The target is Sigma-70, region 4.

Target sequence: MTAKEYLKQLKTLDCLIKAKLLEKECIRALSTKVTAGNKERVQGGSSGGIESAVIKMMELEEQINSDIDRLVNLKAEARLLIDELVDDKHKVVLSMYYVSDMTFEMISDETHYSVGAVHKFYRSALKEFEELYNSEKE

Starting minibinder sequence: SREERVAQFREIAKGAIARLKATPAGARRLAAMSDKQFISFLYSAQEEMLMEQGISEVDDEEERMVAREVGKFLADWREFKRRYQ

The two are predicted to dock like this:
Amino acid sequence: MTAKEYLKQLKTLDCLIKAKLLEKECIRALSTKVTAGNKERVQGGSSGGIESAVIKMMELEEQINSDIDRLVNLKAEARLLIDELVDDKHKVVLSMYYVSDMTFEMISDETHYSVGAVHKFYRSALKEFEELYNSEKE
Amino acid sequence: SREERVAQFREIAKGAIARLKATPAGARRLAAMSDKQFISFLYSAQEEMLMEQGISEVDDEEERMVAREVGKFLADWREFKRRYQ
């Protein structure tokens, strides 16, 4: 796995969790309108033949919880790697972006650099992180 | 090349803006952004493109070319925002 793929999975997993949380809210809303409706099809346990929104919501909750645990572990791991960087500006920008989920605008407000300068520091930080990651990978 | 990447950024940014404008909710969100938020949106689109292409380095000249494109988008977006309200 490349350094870029490693960092990208943090953003991808966060987006996936948010999408699943929205889907869960939709299913919850449908369940309160149709209290007896079970519409989900489950092939692995299909001897009864009833699809259920409740079963689908339970499966989705399990997936969300698993993804959250994975994201927390990935962020903790990434923070340790970021703390090993030499340049302090690189540590700050990557931590704020990947661990704290800040946009470049939010980082600009916190660091008082322009948004363009934040992105430039982010690019330099990625280069340092890639060198570190490749030297310490496994 | 540098020129090709900047052209790709321009097209990606145009597409992202067009997708937001395509729905009432997206247009409201776009019009509600501050200048910093809009600039951040554009640099985030560039970063997504660079990450997808595996690009590790962007030299100072490419950054200046991108900043020029960002300035053009900012001017057009300010006009959109003014008309939207």

All structures and outcomes here come from computational prediction and assessment of the binding interface, not from measurement.

## Mutant 1: S44Y

Ser44, on helix 3 of the binder, only grazed the target's Phe104. Replacing it with tyrosine was predicted to impair binding severely. The mutant could not be placed reliably on the target, so its contacts were unknown, but a large ring may not have fitted where serine had. The starting design remained the parent sequence, the one on which the next mutant was built.

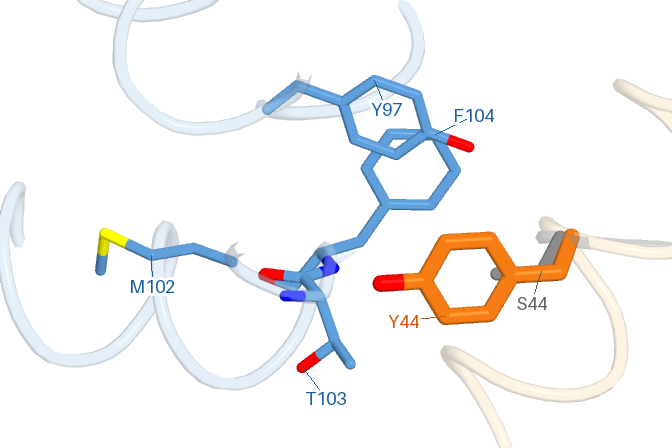
S44Y overlaid on the parent pose near target Tyr97 and Phe104, with the old side chain in gray, the new one in orange and target residues in blue. Throughout, dashed lines are the polar contacts of just the one model drawn; the discussion ignores those that don't recur across predictions.

## Mutant 2: E57Y

Glu57, in the binder loop after helix 3, lay against the target's Lys127 and formed a salt bridge with it. With tyrosine there, predicted binding was weaker. The binding mode became uncertain, plausibly because a neutral ring could not replace the charge pairing.

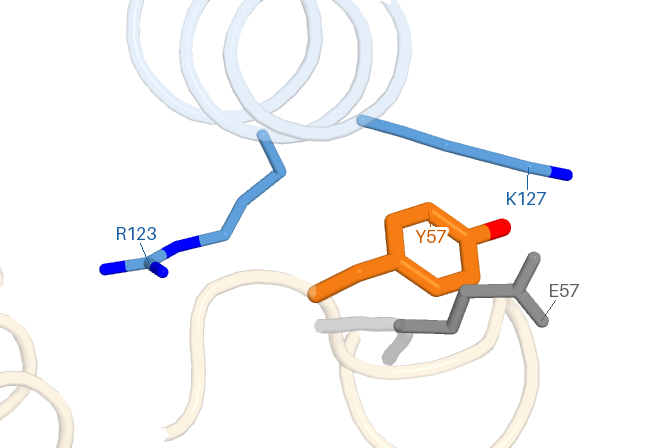
E57Y beside target Arg123 and Lys127.

## Mutant 3: K36F

Lys36 on binder helix 3 hydrogen-bonded to the target's Ser108, formed a salt bridge with Asp109 and rested on Val115. The phenylalanine mutant was predicted to bind far worse. No dependable model of the complex emerged. Phenylalanine might cover a valine, but it offers neither a charge nor a hydrogen-bond donor, which probably mattered here.

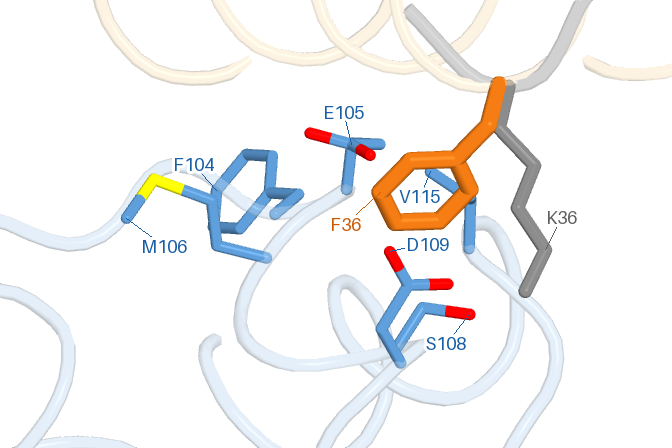
K36F overlaid on the parent pose near target Ser108, Asp109 and Val115.

## Mutant 4: M51E

Met51, late in binder helix 3, packed against the target's Lys4. Substituting glutamate left predicted binding about the same. Glu51 formed a salt bridge with target Lys8, and binder Glu47 gained packing on His119. However, binder Glu47 lost its hydrogen bond to target Tyr122, and binder Ser56 lost those to Lys4 and Glu130. Gains and losses may have cancelled, and the substitution was not kept.

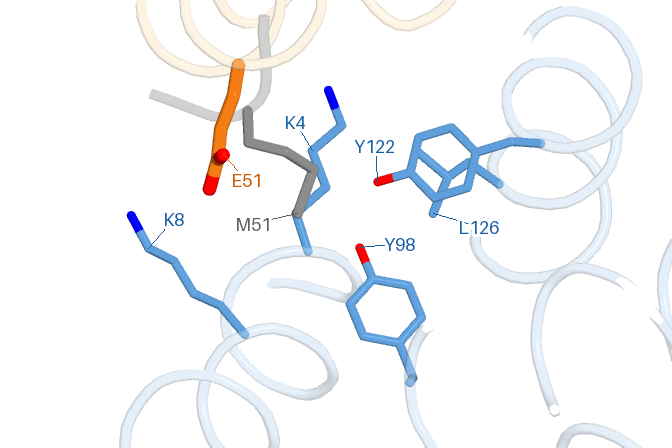
M51E with target Lys4, Lys8 and Tyr122.

## Mutant 5: I39H

Ile39 on binder helix 3 made a nonpolar contact with the target's Val115. Histidine in its place was predicted to impair binding. The mutant's position on the target was unclear, though a rigid, flat ring may have suited the valine less well than an aliphatic chain.

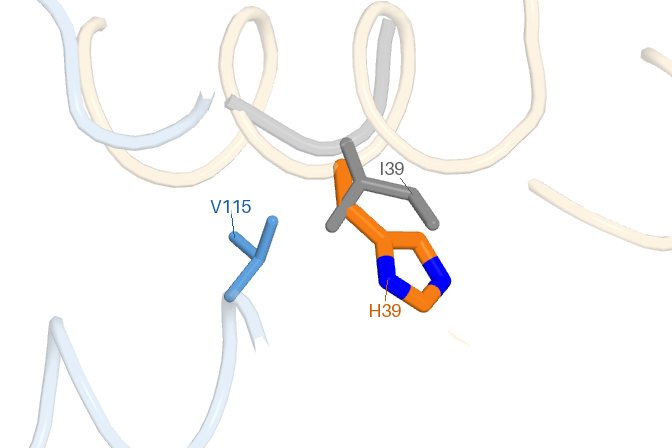
I39H next to target Val115.

## Mutant 6: E63A

Glu63 on binder helix 4 had no consistent contact with the target. Predicted binding was much weaker with alanine, and the complex could not be modelled with confidence. The parent's contacts did not explain this result. One possibility is that the negative charge helped attract the basic target surface around Lys120.

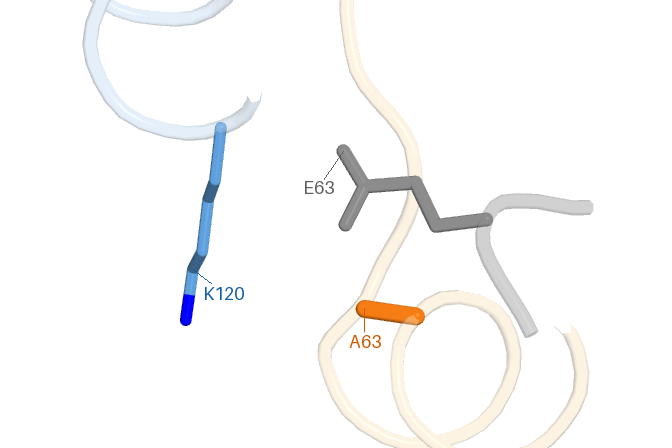
E63A near target Lys120.

## Mutant 7: Y43I

Tyr43, in the middle of binder helix 3, lay across the target's Phe104, Gly116 and His119. Changing it to isoleucine was predicted to impair binding greatly. No trustworthy pose was found. Glycine leaves an open patch on a helix that a flat ring can cover, and the shorter, branched isoleucine probably could not do the same.

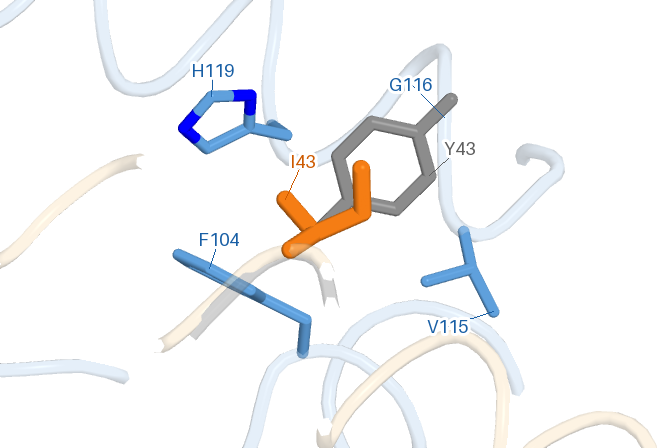
Y43I overlaid on the parent pose against target Phe104, Gly116 and His119.

## Mutant 8: K36M

Binder Lys36, which touched the target's Ser108, Asp109 and Val115, was next changed to methionine. This mutant was predicted to bind much worse, and its placement was unresolved. Methionine is long and flexible like lysine but lacks the amino group. Together with K36F, this suggested that the charged tip mattered and that nonpolar packing was not enough.

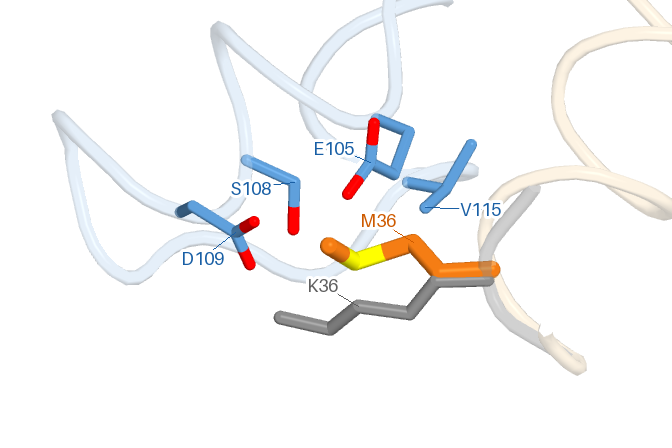
K36M overlaid on the parent pose beside target Ser108, Asp109 and Val115.

## Mutant 9: S40A

Ser40 on binder helix 3 sat against the target's Phe104 and Glu105 and hydrogen-bonded to their backbone. Alanine weakened predicted binding. The new contacts could not be read reliably, but alanine is serine without its hydroxyl, so lost hydrogen bonding was the likely cause. The parent sequence was still the starting design.

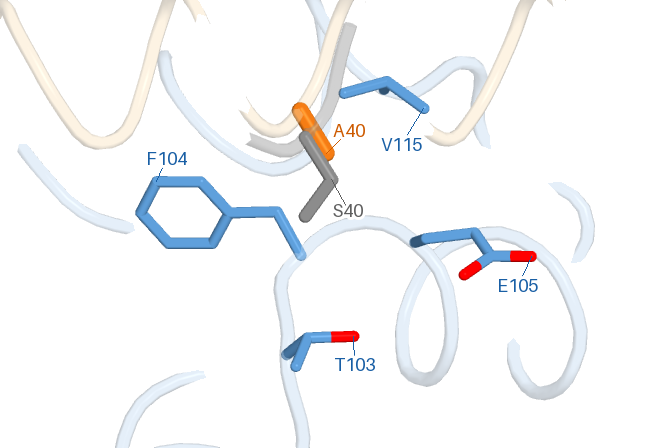
S40A with target Thr103, Phe104 and Glu105.

## Mutant 10: E47N

Glu47 on binder helix 3 packed against the target's Phe104 and Tyr122, hydrogen-bonded to His119 and Tyr122, and formed a salt bridge with Arg123. Asparagine at this position was predicted to improve binding greatly.

Asn47 packed against and hydrogen-bonded to target His119 and Arg123, and also bonded to the His119 backbone. Elsewhere, binder Ser40 gained a hydrogen bond to His119 and lost one to the Glu105 backbone, binder Ser56 settled against Lys127, and binder Glu63 formed a salt bridge with Arg123. The binder's Tyr43 and Met51 lost their packing on Phe104 and Lys4, respectively.

The shorter side chain probably let the binder seat better against the target helix bearing His119 and Arg123. A residue with many contacts can still be a poor fit for the interface as a whole. E47N was carried into the parent sequence.

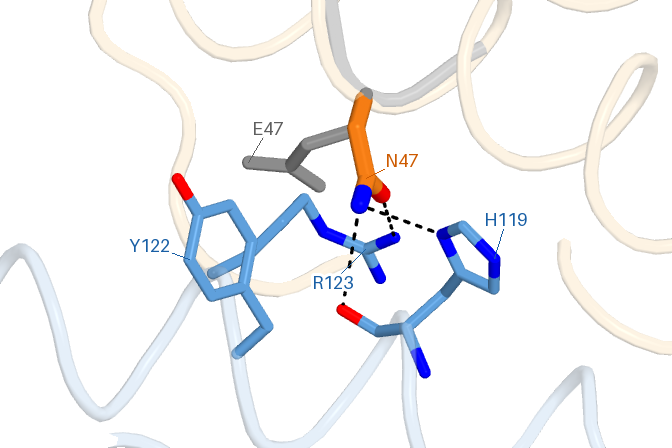
E47N with target His119, Tyr122 and Arg123, the previous binder overlaid on the new pose.

## Mutant 11: I39Q

In the new parent sequence, binder Ile39 still leaned on the target's Val115. Predicted binding was stronger with glutamine. Gln39 kept that contact, and binder Tyr43 now packed on Val115 too. Unlike branched isoleucine or the histidine tried earlier, flexible glutamine may have left room for the tyrosine to move closer. I39Q was kept alongside E47N.

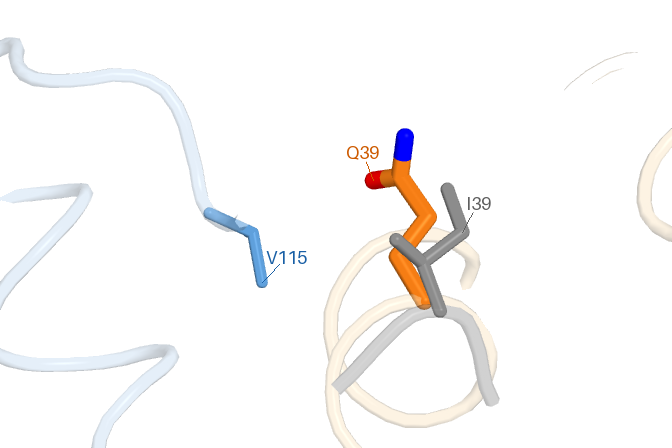
I39Q beside target Val115.

## Mutant 12: M51E

Binder Met51 now only brushed the target's Lys4 and Leu126, and glutamate was tried in this setting. Predicted binding was essentially unchanged. Glu51 formed a salt bridge with target Lys4, while the backbone of binder Ser56 lost its hydrogen bond to Arg123. Again, a new charge pair seemed to bring no net benefit, and Met51 stayed.

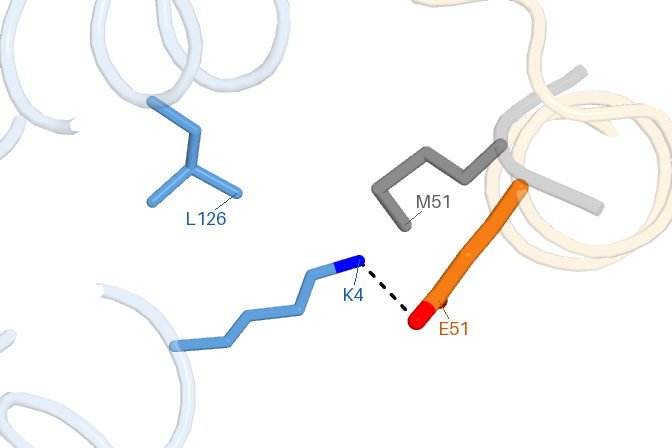
M51E with target Lys4 and Leu126.

## Mutant 13: N47W

Binder Asn47 hydrogen-bonded to the target's His119 and Arg123 and packed against the arginine. The tryptophan mutant was predicted to bind worse. Trp47 lay on target Tyr122 and Arg123 without those hydrogen bonds, and binder Ser56 lost its contacts with Arg123 and Lys127. The bulky ring probably sacrificed polar pairing and displaced the nearby loop. The substitution was dropped.

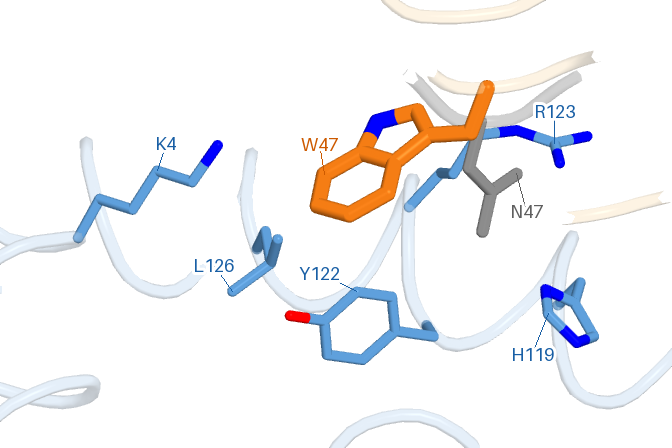
N47W among target His119, Tyr122, Arg123 and Leu126.

## Mutant 14: N47D

The same binder Asn47, bonded to target His119 and Arg123, was changed to aspartate. This substitution was predicted to improve binding. Asp47 kept the hydrogen bond to His119 and the packing on Arg123, with which it now formed a salt bridge. Binder Gln37 gained a hydrogen bond to target Glu105, although binder Ser56 lost its backbone bond to Arg123.

Aspartate apparently combined asparagine's short reach with a charge complementary to arginine. Since the original glutamate carried the same charge, length was probably the key difference between them. Asp47 joined Gln39 in the parent sequence.

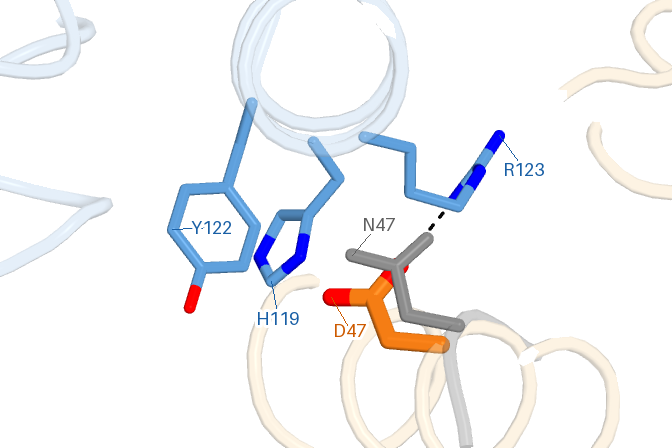
N47D with target His119, Tyr122 and Arg123.

## Mutant 15: K14E

Lys14 on binder helix 1 made no lasting contact with the target. Reversing its charge with glutamate had no clear effect on predicted binding. Glu14 also found no partner, presumably because it lay too far from the interface, and it was not adopted.

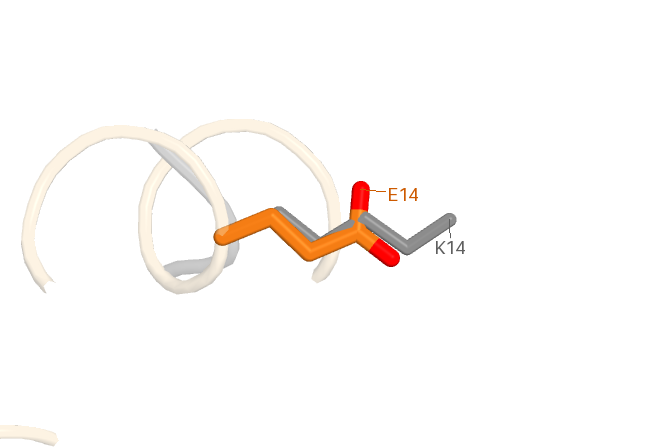
K14E on the binder, with no target residue close enough to show.

## Mutant 16: S40A

Binder Ser40 now hydrogen-bonded to the target's His119. Replacing it with alanine in this parent sequence was predicted to impair binding. Ala40 made only glancing contact with target Phe104, Glu105, Val115 and His119. The hydroxyl thus appeared useful in both settings, despite its change of partner, and serine was retained.

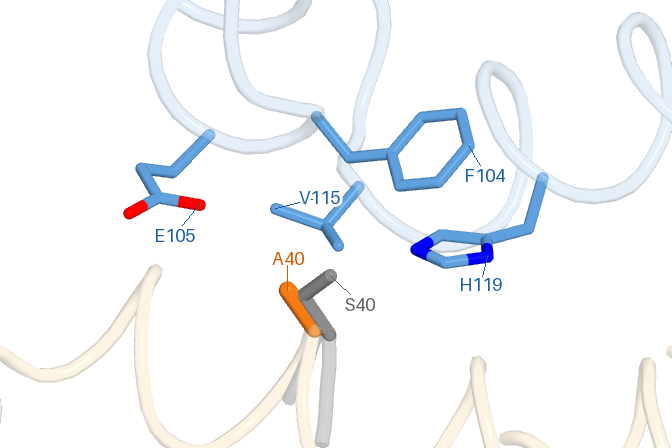
S40A near target Phe104, Glu105, Val115 and His119.

## Mutant 17: K14N

Binder Lys14, still away from the target, was changed to asparagine. The mutant was predicted to bind about as well as the parent sequence. Asn14 made no regular target contact, consistent with a position that contributed little to the interface. Lysine stayed.

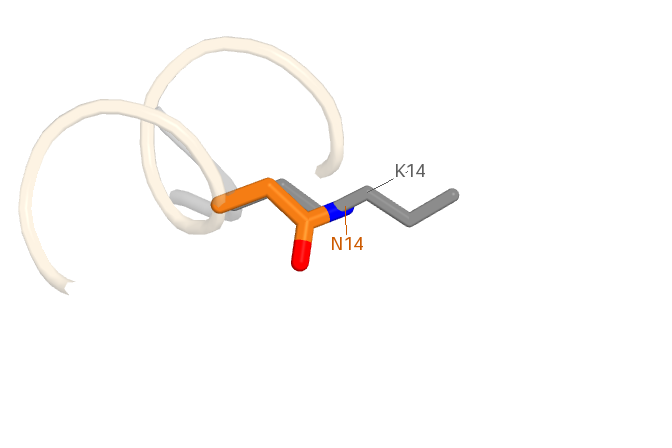
K14N on the binder, with no target residue nearby.

## What the target wants from a binder

The best design was mutant 14, which differed from the start by I39Q+E47D and was predicted to bind far better, with a confidently modelled interface.

Final sequence: SREERVAQFREIAKGAIARLKATPAGARRLAAMSDKQFQSFLYSAQDEMLMEQGISEVDDEEERMVAREVGKFLADWREFKRRYQ

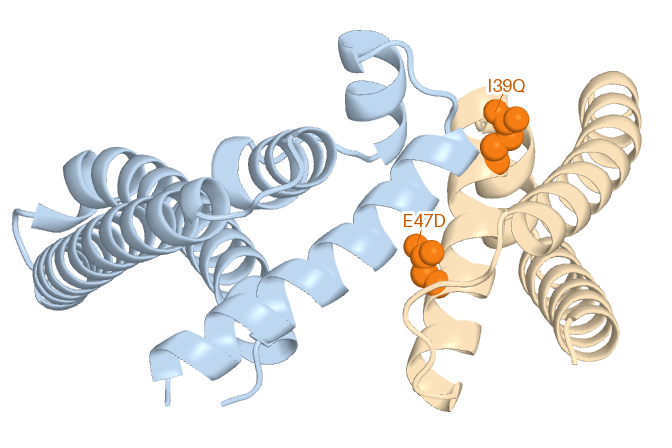
The whole final complex, with the target in pale blue, the binder in pale orange and the side chains of I39Q+E47D as orange spheres.

Binder helix 3 carried most of the interface. At position 47, the predictions favored a short polar side chain facing the target's His119 and Arg123, with aspartate the best of those tried. They also favored lysine at 36 to pair with target Ser108 and Asp109, a small hydroxyl-bearing residue at 40 to bond to His119, and an aromatic ring at 43 to cover Val115, Gly116 and His119. At 39, flexible glutamine was preferred against target Val115.

Along the loop and helix 4, the predictions favored keeping acidic residues opposite the target's basic surface. In the final model, binder Asp60 paired with target Lys120, and binder Glu63 with Arg123. Binder Glu57, which began paired with target Lys127, ended against Ser124.

The predictions argued against nonpolar residues at binder position 36, histidine at 39, alanine at 40 or 63, isoleucine at 43, tyrosine at 44 or 57, and long or bulky side chains at 47. The substitutions tried at 14 and 51 made little difference to predicted binding, even when Glu51 added a salt bridge.